The target is the ribosome association toxin RatA from Gammaproteobacteria, possibly a single domain of it: MSSINRSALVPYAAEQMYDLVNDIEAYPEFLPWCTAATVLARDPHAIRATLCLAKGALQQSFTTRNTLQAGRRIDMRLEAGPFQYLNGTWLFHPIGTQGCEVSLHLHFELAKGILGLAFGQVFKQLANSLVDAFCRRAEERYGTRRQC

The starting binder is a 69-residue miniprotein: SMSEDEKFERAIIAYARMMAEGGSEEEVEERFARWLDENGMEEYKDEYLSLVRKNREILKDLAELFREQ

Predicted structure:
Amino acid sequence: MSSINRSALVPYAAEQMYDLVNDIEAYPEFLPWCTAATVLARDPHAIRATLCLAKGALQQSFTTRNTLQAGRRIDMRLEAGPFQYLNGTWLFHPIGTQGCEVSLHLHFELAKGILGLAFGQVFKQLANSLVDAFCRRAEERYGTRRQC
Amino acid sequence: SMSEDEKFERAIIAYARMMAEGGSEEEVEERFARWLDENGMEEYKDEYLSLVRKNREILKDLAELFREQ
Repeated sequence: MSSINRSALVPYAAEQMYDLVNDIEAYPEFLPWCTAATVLARDPHAIRATLCLAKGALQQSFTTRNTLQAGRRIDMRLEAGPFQYLNGTWLFHPIGTQGCEVSLHLHFELAKGILGLAFGQVFKQLANSLVDAFCRRAEERYGTRRQC
Repeated sequence: SMSEDEKFERAIIAYARMMAEGGSEEEVEERFARWLDENGMEEYKDEYLSLVRKNREILKDLAELFREQ
């Protein structure tokens, strides 16, 4: 069993950070090893999406169903992919009027075998960098700001 | 005592890291075989060597990931 828990205080509103994380189709623009992101279905309360991660000849996809609480929370549950399970939560807690705390909590276990293990190492490295990657993306999209 | 799954995971990661350090396939396999003996996994040696040989392309990609760190 593996867990990843990361947080950061950022000088961007919770809604701004939520919008970045919820813009799944943009992930290949800035996330390492993410070569494709496809939204399979979307409504106001849920998104189903497939991500493709690739490193050399190693290519694997996984699909999540994300339950949405607009501007505050995204819950992710595995629908398909090379895991025994994957559960995740993004939280966006407002700090004043111009800042927030962004948190990611993931719990997962890799599929057995060498393919699952190898994909899992790529996934672990990506997942450990996600909060920082979104913070850098926020600077690109919203401009550099002082922390509130 | 580690479970069989934990032993398998540690062994495969160790092999990929040895690939990342360099050397011929034969040299990496020799280092891996010694590592298995030193880590109480001698009984899995034939099985694990067979698996790493069958999955060289995947393990090469994993080794490259480790080199990039």

The site centers on a helical stretch of the target that presents hydrophobic Ile114, Leu115, Leu117, Ala118 and Val122 alongside Gln121 and Gln125. Around it lie the target's Trp33, Lys112, Gly113 and a segment from Lys55 to Leu58. The binder meets this surface with its first and third helices. All structures and effects here are computed, and none is measured by experiment.

## Round 1: positions 13 and 50

Phenylalanine goes in place of Ile13, which rests on target Leu117 and Gln121, and alanine in place of Ser50, which has no steady target contact. Predicted binding rises, and the pair becomes the baseline.

Phe13 keeps both partners. Binder Phe8 gains target Leu117 and binder Phe66 gains target Gln121, while binder Ile58 loses target Leu115. The ring may cover the target helix more fully, but Ala50, still out of contact, could also help by stabilizing its own helix.

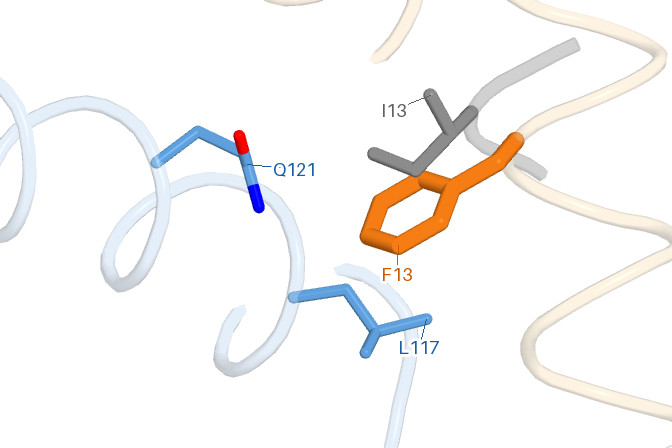
Phenylalanine in place of Ile13 near target Leu117 and Gln121, with the old side chain gray, the new one orange and target residues blue. Dashes in these pictures mark polar contacts in a single prediction; some don't hold up in repeat predictions, and the text doesn't count them.

## Round 2: positions 12 and 13

Valine goes in place of Ile12, which lies against target Ile114 and Leu117, and histidine in place of Phe13, against target Leu117 and Gln121. Together they make for a far worse predicted binder, and the baseline stands.

Val12 keeps its partners, but His13 loses Leu117 and only grazes Gln121. Both mutations reduce hydrophobic surface, which probably weakens the packing.

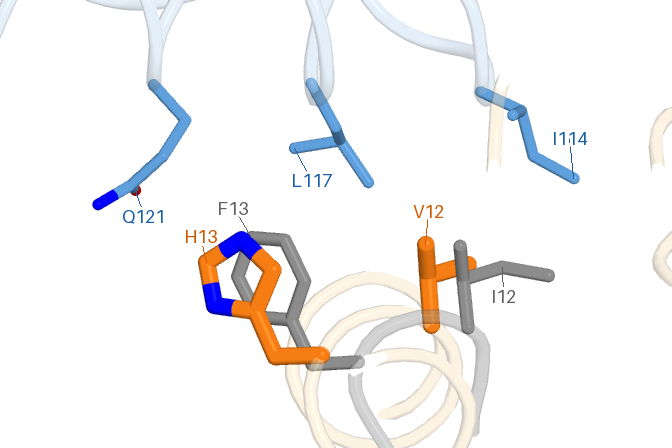
Valine in place of Ile12 and histidine in place of Phe13, with target Ile114, Leu117 and Gln121.

## Round 3: positions 12 and 61

This round puts leucine in place of Ile12, beside target Ile114 and Leu117, and glutamate in place of Asp61, which touches target Gly56 and hydrogen-bonds to the backbone of target Ala57 and Leu58. The variant is predicted to bind far less strongly than the baseline and is dropped.

Leu12 retains both contacts. Glu61 loses the Leu58 hydrogen bond and forms a salt bridge with target Lys55, while binder Glu68 loses its own bridge to that lysine and binder Phe66 leaves target Gln121. The glutamates may compete, though leucine's different shape could also be responsible.

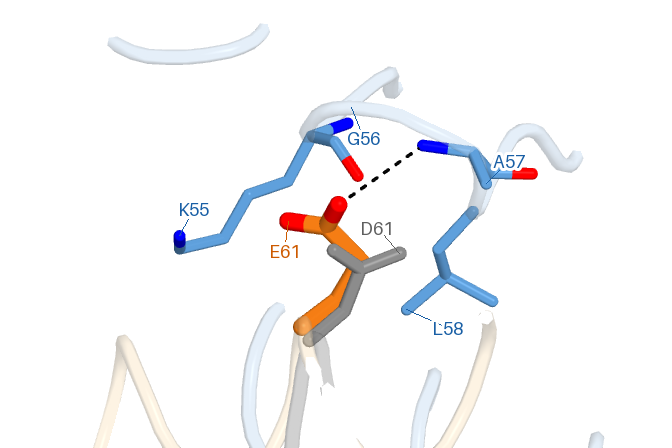
Glutamate in place of Asp61, with target Lys55, Gly56, Ala57 and Leu58.

## Round 4: position 10

Phenylalanine in place of Arg10 changes a residue with no lasting target contact. Its predicted binding is probably indistinguishable from the baseline's, and Arg10 stays. The ring also finds no partner, which likely explains the indifference.

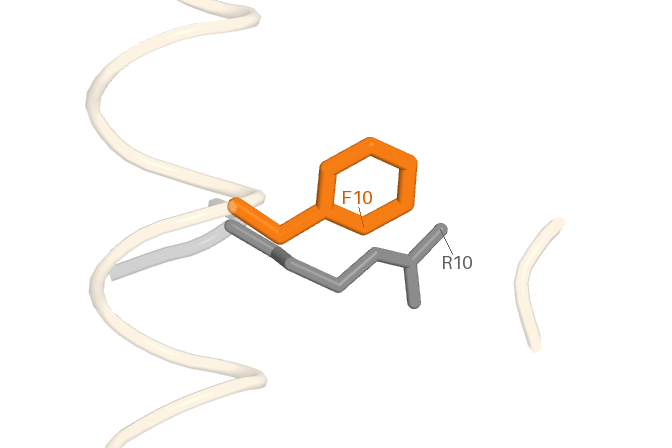
Phenylalanine in place of Arg10, with no target residue close enough to be drawn.

## Round 5: positions 55 and 62

Arginine goes in place of binder Asn55, which touches target Ile114, and valine in place of Leu62, which sits on target Ala118 and Gln121. The computed effect is unfavorable for binding, so neither is kept.

Arg55 still meets Ile114, while the shorter Val62 reaches only Ala118. Lost packing is a plausible cause, as is a charge beside a hydrophobic residue.

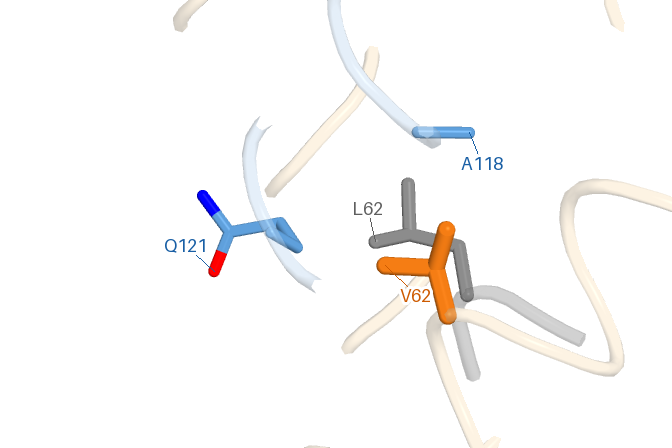
Valine in place of Leu62, with target Ala118 and Gln121.

## Round 6: positions 5 and 8

The mutations are glutamate in place of Asp5, the salt-bridge partner of target Lys112, and leucine in place of Phe8, which covers target Gly113, Ile114 and Leu117. Predicted binding drops sharply, and the baseline holds.

Glu5 preserves the bridge and binder Leu51 picks up target Ile114, but Leu8 has no steady contact. The missing ring is the likelier cause, although it is not tested alone.

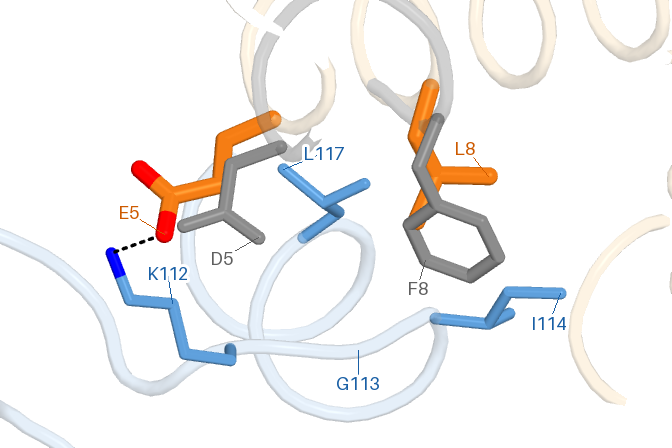
Leucine in place of Phe8 and glutamate in place of Asp5, with target Lys112, Gly113, Ile114 and Leu117.

## Round 7: positions 32 and 51

Tryptophan goes in place of Phe32, on the second helix and clear of the target, and glycine in place of Leu51, which just brushes target Ile114. The pair makes for a better predicted binder and becomes the baseline.

Trp32 stays clear and Gly51 remains marginal, so the contacts do not explain the gain. The binder's own helices may settle together differently.

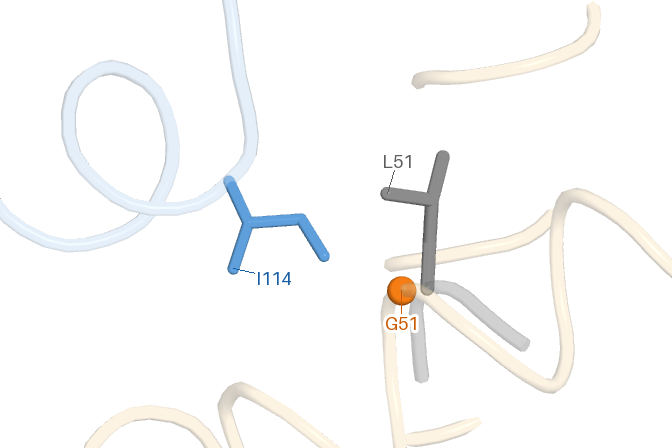
Glycine in place of Leu51, with target Ile114.

## Round 8: position 64

Aspartate in place of Glu64 shortens a side chain that leans on target Lys55. The variant is predicted to bind about as strongly as the baseline, and Glu64 stays. Asp64 hardly reaches the lysine, suggesting that this contact contributes little.

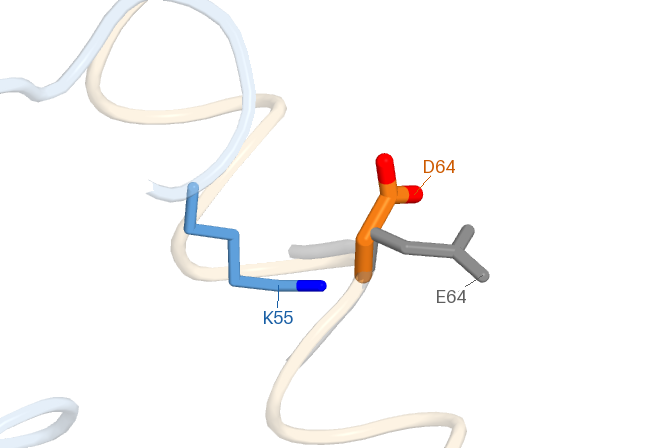
Aspartate in place of Glu64, with target Lys55.

## Round 9: positions 12 and 65

Methionine goes in place of Ile12, against target Ile114 and Leu117, and phenylalanine in place of Leu65, which nestles among target Trp33, Lys55, Gln121, Val122 and Gln125. Predicted binding is far looser than the baseline's, and both are discarded.

No reliable bound structure emerges. A ring may be too large for the space around Leu65, or flexible methionine may fit poorly at position 12.

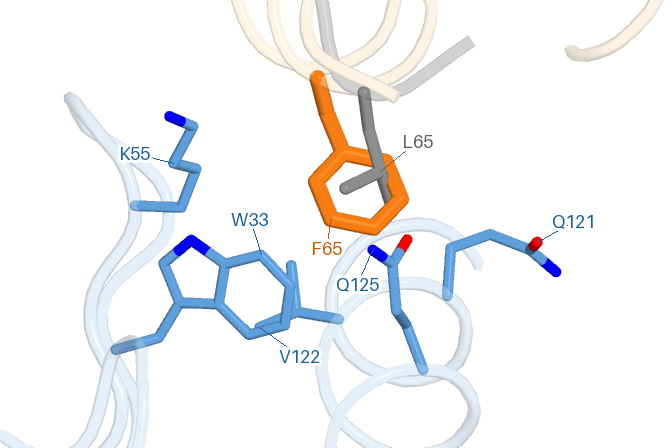
Phenylalanine in place of Leu65, with target Trp33, Lys55, Gln121, Val122 and Gln125.

## Round 10: position 58

Valine in place of binder Ile58 trims a side chain touching target Leu58. The computed effect is about neutral, and Ile58 remains. Val58 touches target Leu115 instead, apparently trading one hydrophobic contact for a comparable one.

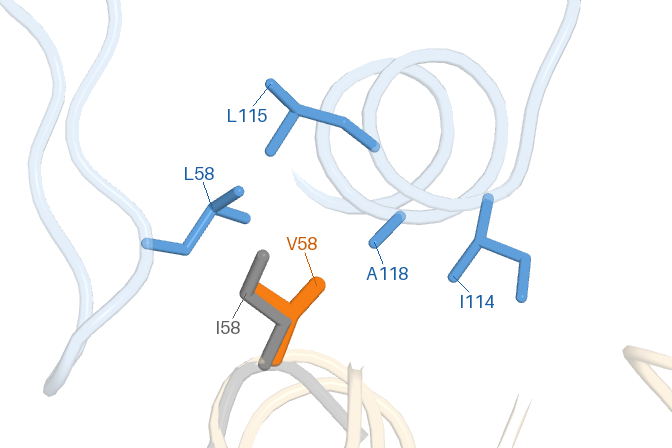
Valine in place of binder Ile58, with target Leu58, Ile114, Leu115 and Ala118.

## Round 11: positions 5 and 62

Tryptophan goes in place of Asp5, paired with target Lys112, and asparagine in place of Leu62, over target Ala118 and Gln121. Predicted binding falls steeply, leaving the baseline unchanged.

The variant cannot be placed on the target with confidence. Tryptophan cannot form the salt bridge, and asparagine brings a polar group to a packing position; either could be to blame.

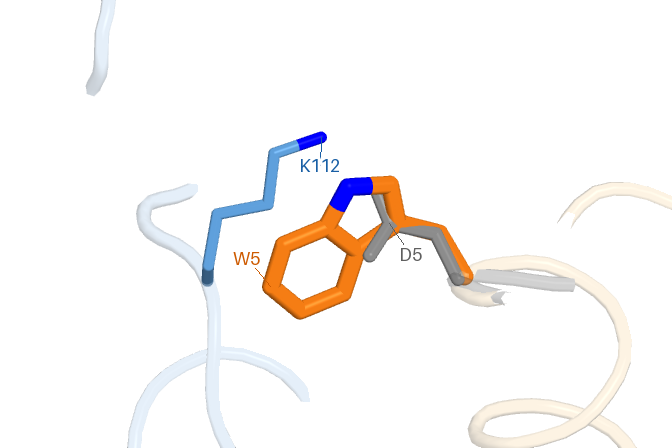
Tryptophan in place of Asp5 near target Lys112, with the variant laid onto the earlier design's pose.

## Round 12: position 61

Alanine in place of Asp61 removes the side chain that touches target Gly56 and hydrogen-bonds to the backbone of target Ala57 and Leu58. This makes for a better predicted binder, and it becomes the baseline.

Ala61 simply rests on target Lys55. The hydrogen bonds may not have repaid the cost of stripping water from aspartate, and alanine also suits a helix better.

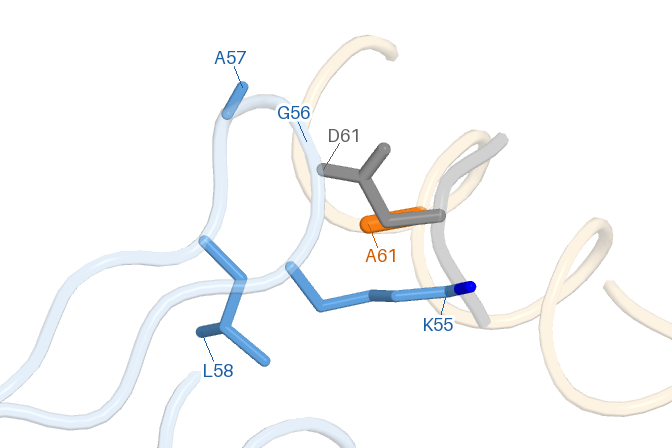
Alanine in place of Asp61, with target Lys55, Gly56, Ala57 and Leu58.

## Round 13: positions 5 and 8

Phenylalanine goes in place of Asp5, bridged to target Lys112, and tyrosine in place of Phe8, on target Gly113, Ile114 and Leu117. The variant is expected to bind much less strongly than the baseline and is set aside.

Phe5 touches Lys112 without a salt bridge, and Tyr8 loses Ile114, perhaps because its hydroxyl shifts the ring. Either loss may matter, and a new contact between binder Gln69 and target Gln125 does not compensate.

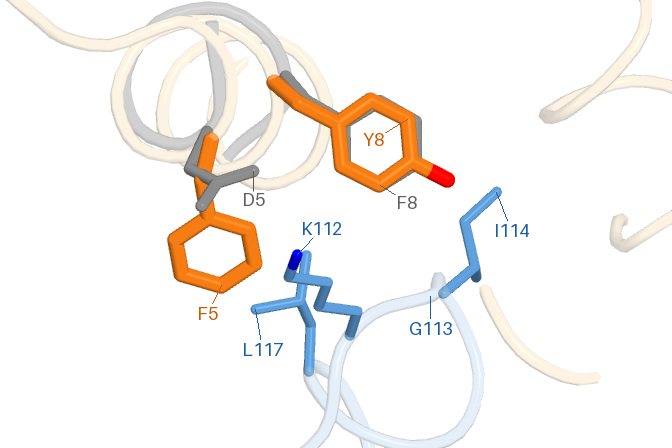
Tyrosine in place of Phe8 and phenylalanine in place of Asp5, with target Lys112, Gly113, Ile114 and Leu117.

## Round 14: positions 55 and 59

Leucine in place of binder Asn55 and phenylalanine in place of Leu59 alter neighbors that both touch target Ile114. The prediction is for much looser binding, and neither is carried forward.

The modelled complex is too uncertain to show contacts. The added bulk may crowd Ile114, which binder Phe8 and Ile12 also flank.

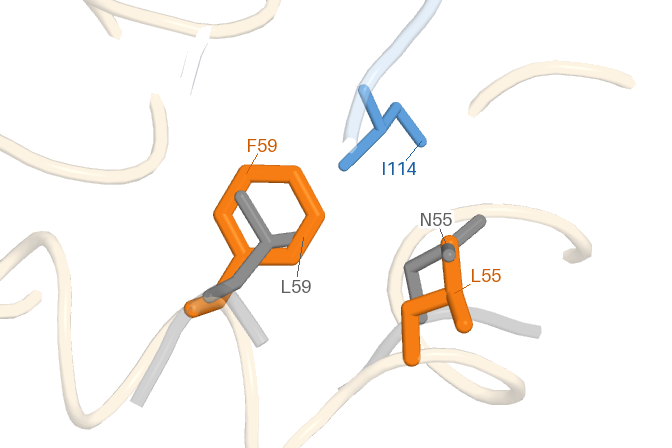
Phenylalanine in place of Leu59 and leucine in place of Asn55, with target Ile114.

## Round 15: position 51

Valine in place of Gly51 adds a side chain where the binder skims target Ile114. The computed effect is unfavorable, and Gly51 stays.

Val51 is just as marginal, while binder Ile58 loses target Leu58. Bulk here may shift the third helix, which would fit the gain in round 7 without ruling out a role for Trp32.

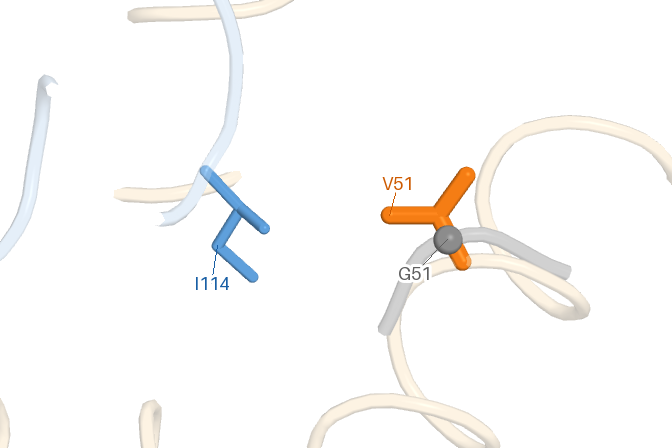
Valine in place of Gly51, with target Ile114.

## Round 16: position 61

Asparagine goes in place of Ala61, which rests on target Lys55. Predicted binding drops a long way, and Ala61 stays.

Asn61 touches target Gly56 and Leu58 and hydrogen-bonds to the backbone of target Ala57. Binder Asp5 packs closer to target Lys112, but binder Ile58 loses target Leu58. Since uncharged asparagine also trails alanine, size or polarity seems to matter here beyond charge alone.

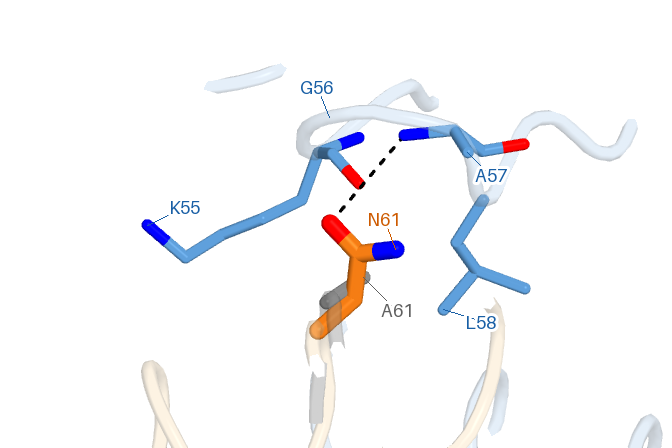
Asparagine in place of Ala61, with target Lys55, Gly56, Ala57 and Leu58.

## The resulting design

The best design is the baseline from round 12: SMSEDEKFERAIFAYARMMAEGGSEEEVEERWARWLDENGMEEYKDEYLAGVRKNREILKALAELFREQ

It carries Phe13, Trp32, Ala50, Gly51 and Ala61. Its modelled interface is confident, and its predicted binding is far better than that of the starting binder.

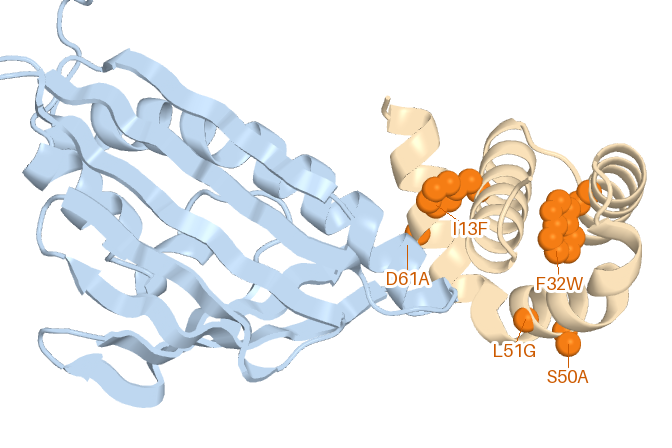
The whole final complex, with the target pale blue, the binder pale orange and side chains that differ from the start as orange spheres.

The predictions favor closely fitted hydrophobic side chains along the target helix. Binder Phe8, Ile12, Phe13 and Leu59 cover target Ile114 and Leu117, with binder Asn55 alongside, while binder Leu62 and Leu65 carry the packing from target Ala118 to Gln125. Smaller, bulkier and more polar replacements here fare worse than these residues, though always in paired mutations, so individual blame is uncertain.

At the edges, the favored design keeps salt bridges from binder Asp5 to target Lys112 and from binder Glu68 to target Lys55. Binder positions 10, 58 and 64 tolerate the mutations tried. The clearest single-mutation preferences are for small residues: glycine over valine at binder position 51, and alanine at 61. The predictions argue against adding bulk around target Ile114, and against a polar side chain at binder position 61, even one that hydrogen-bonds to the target backbone.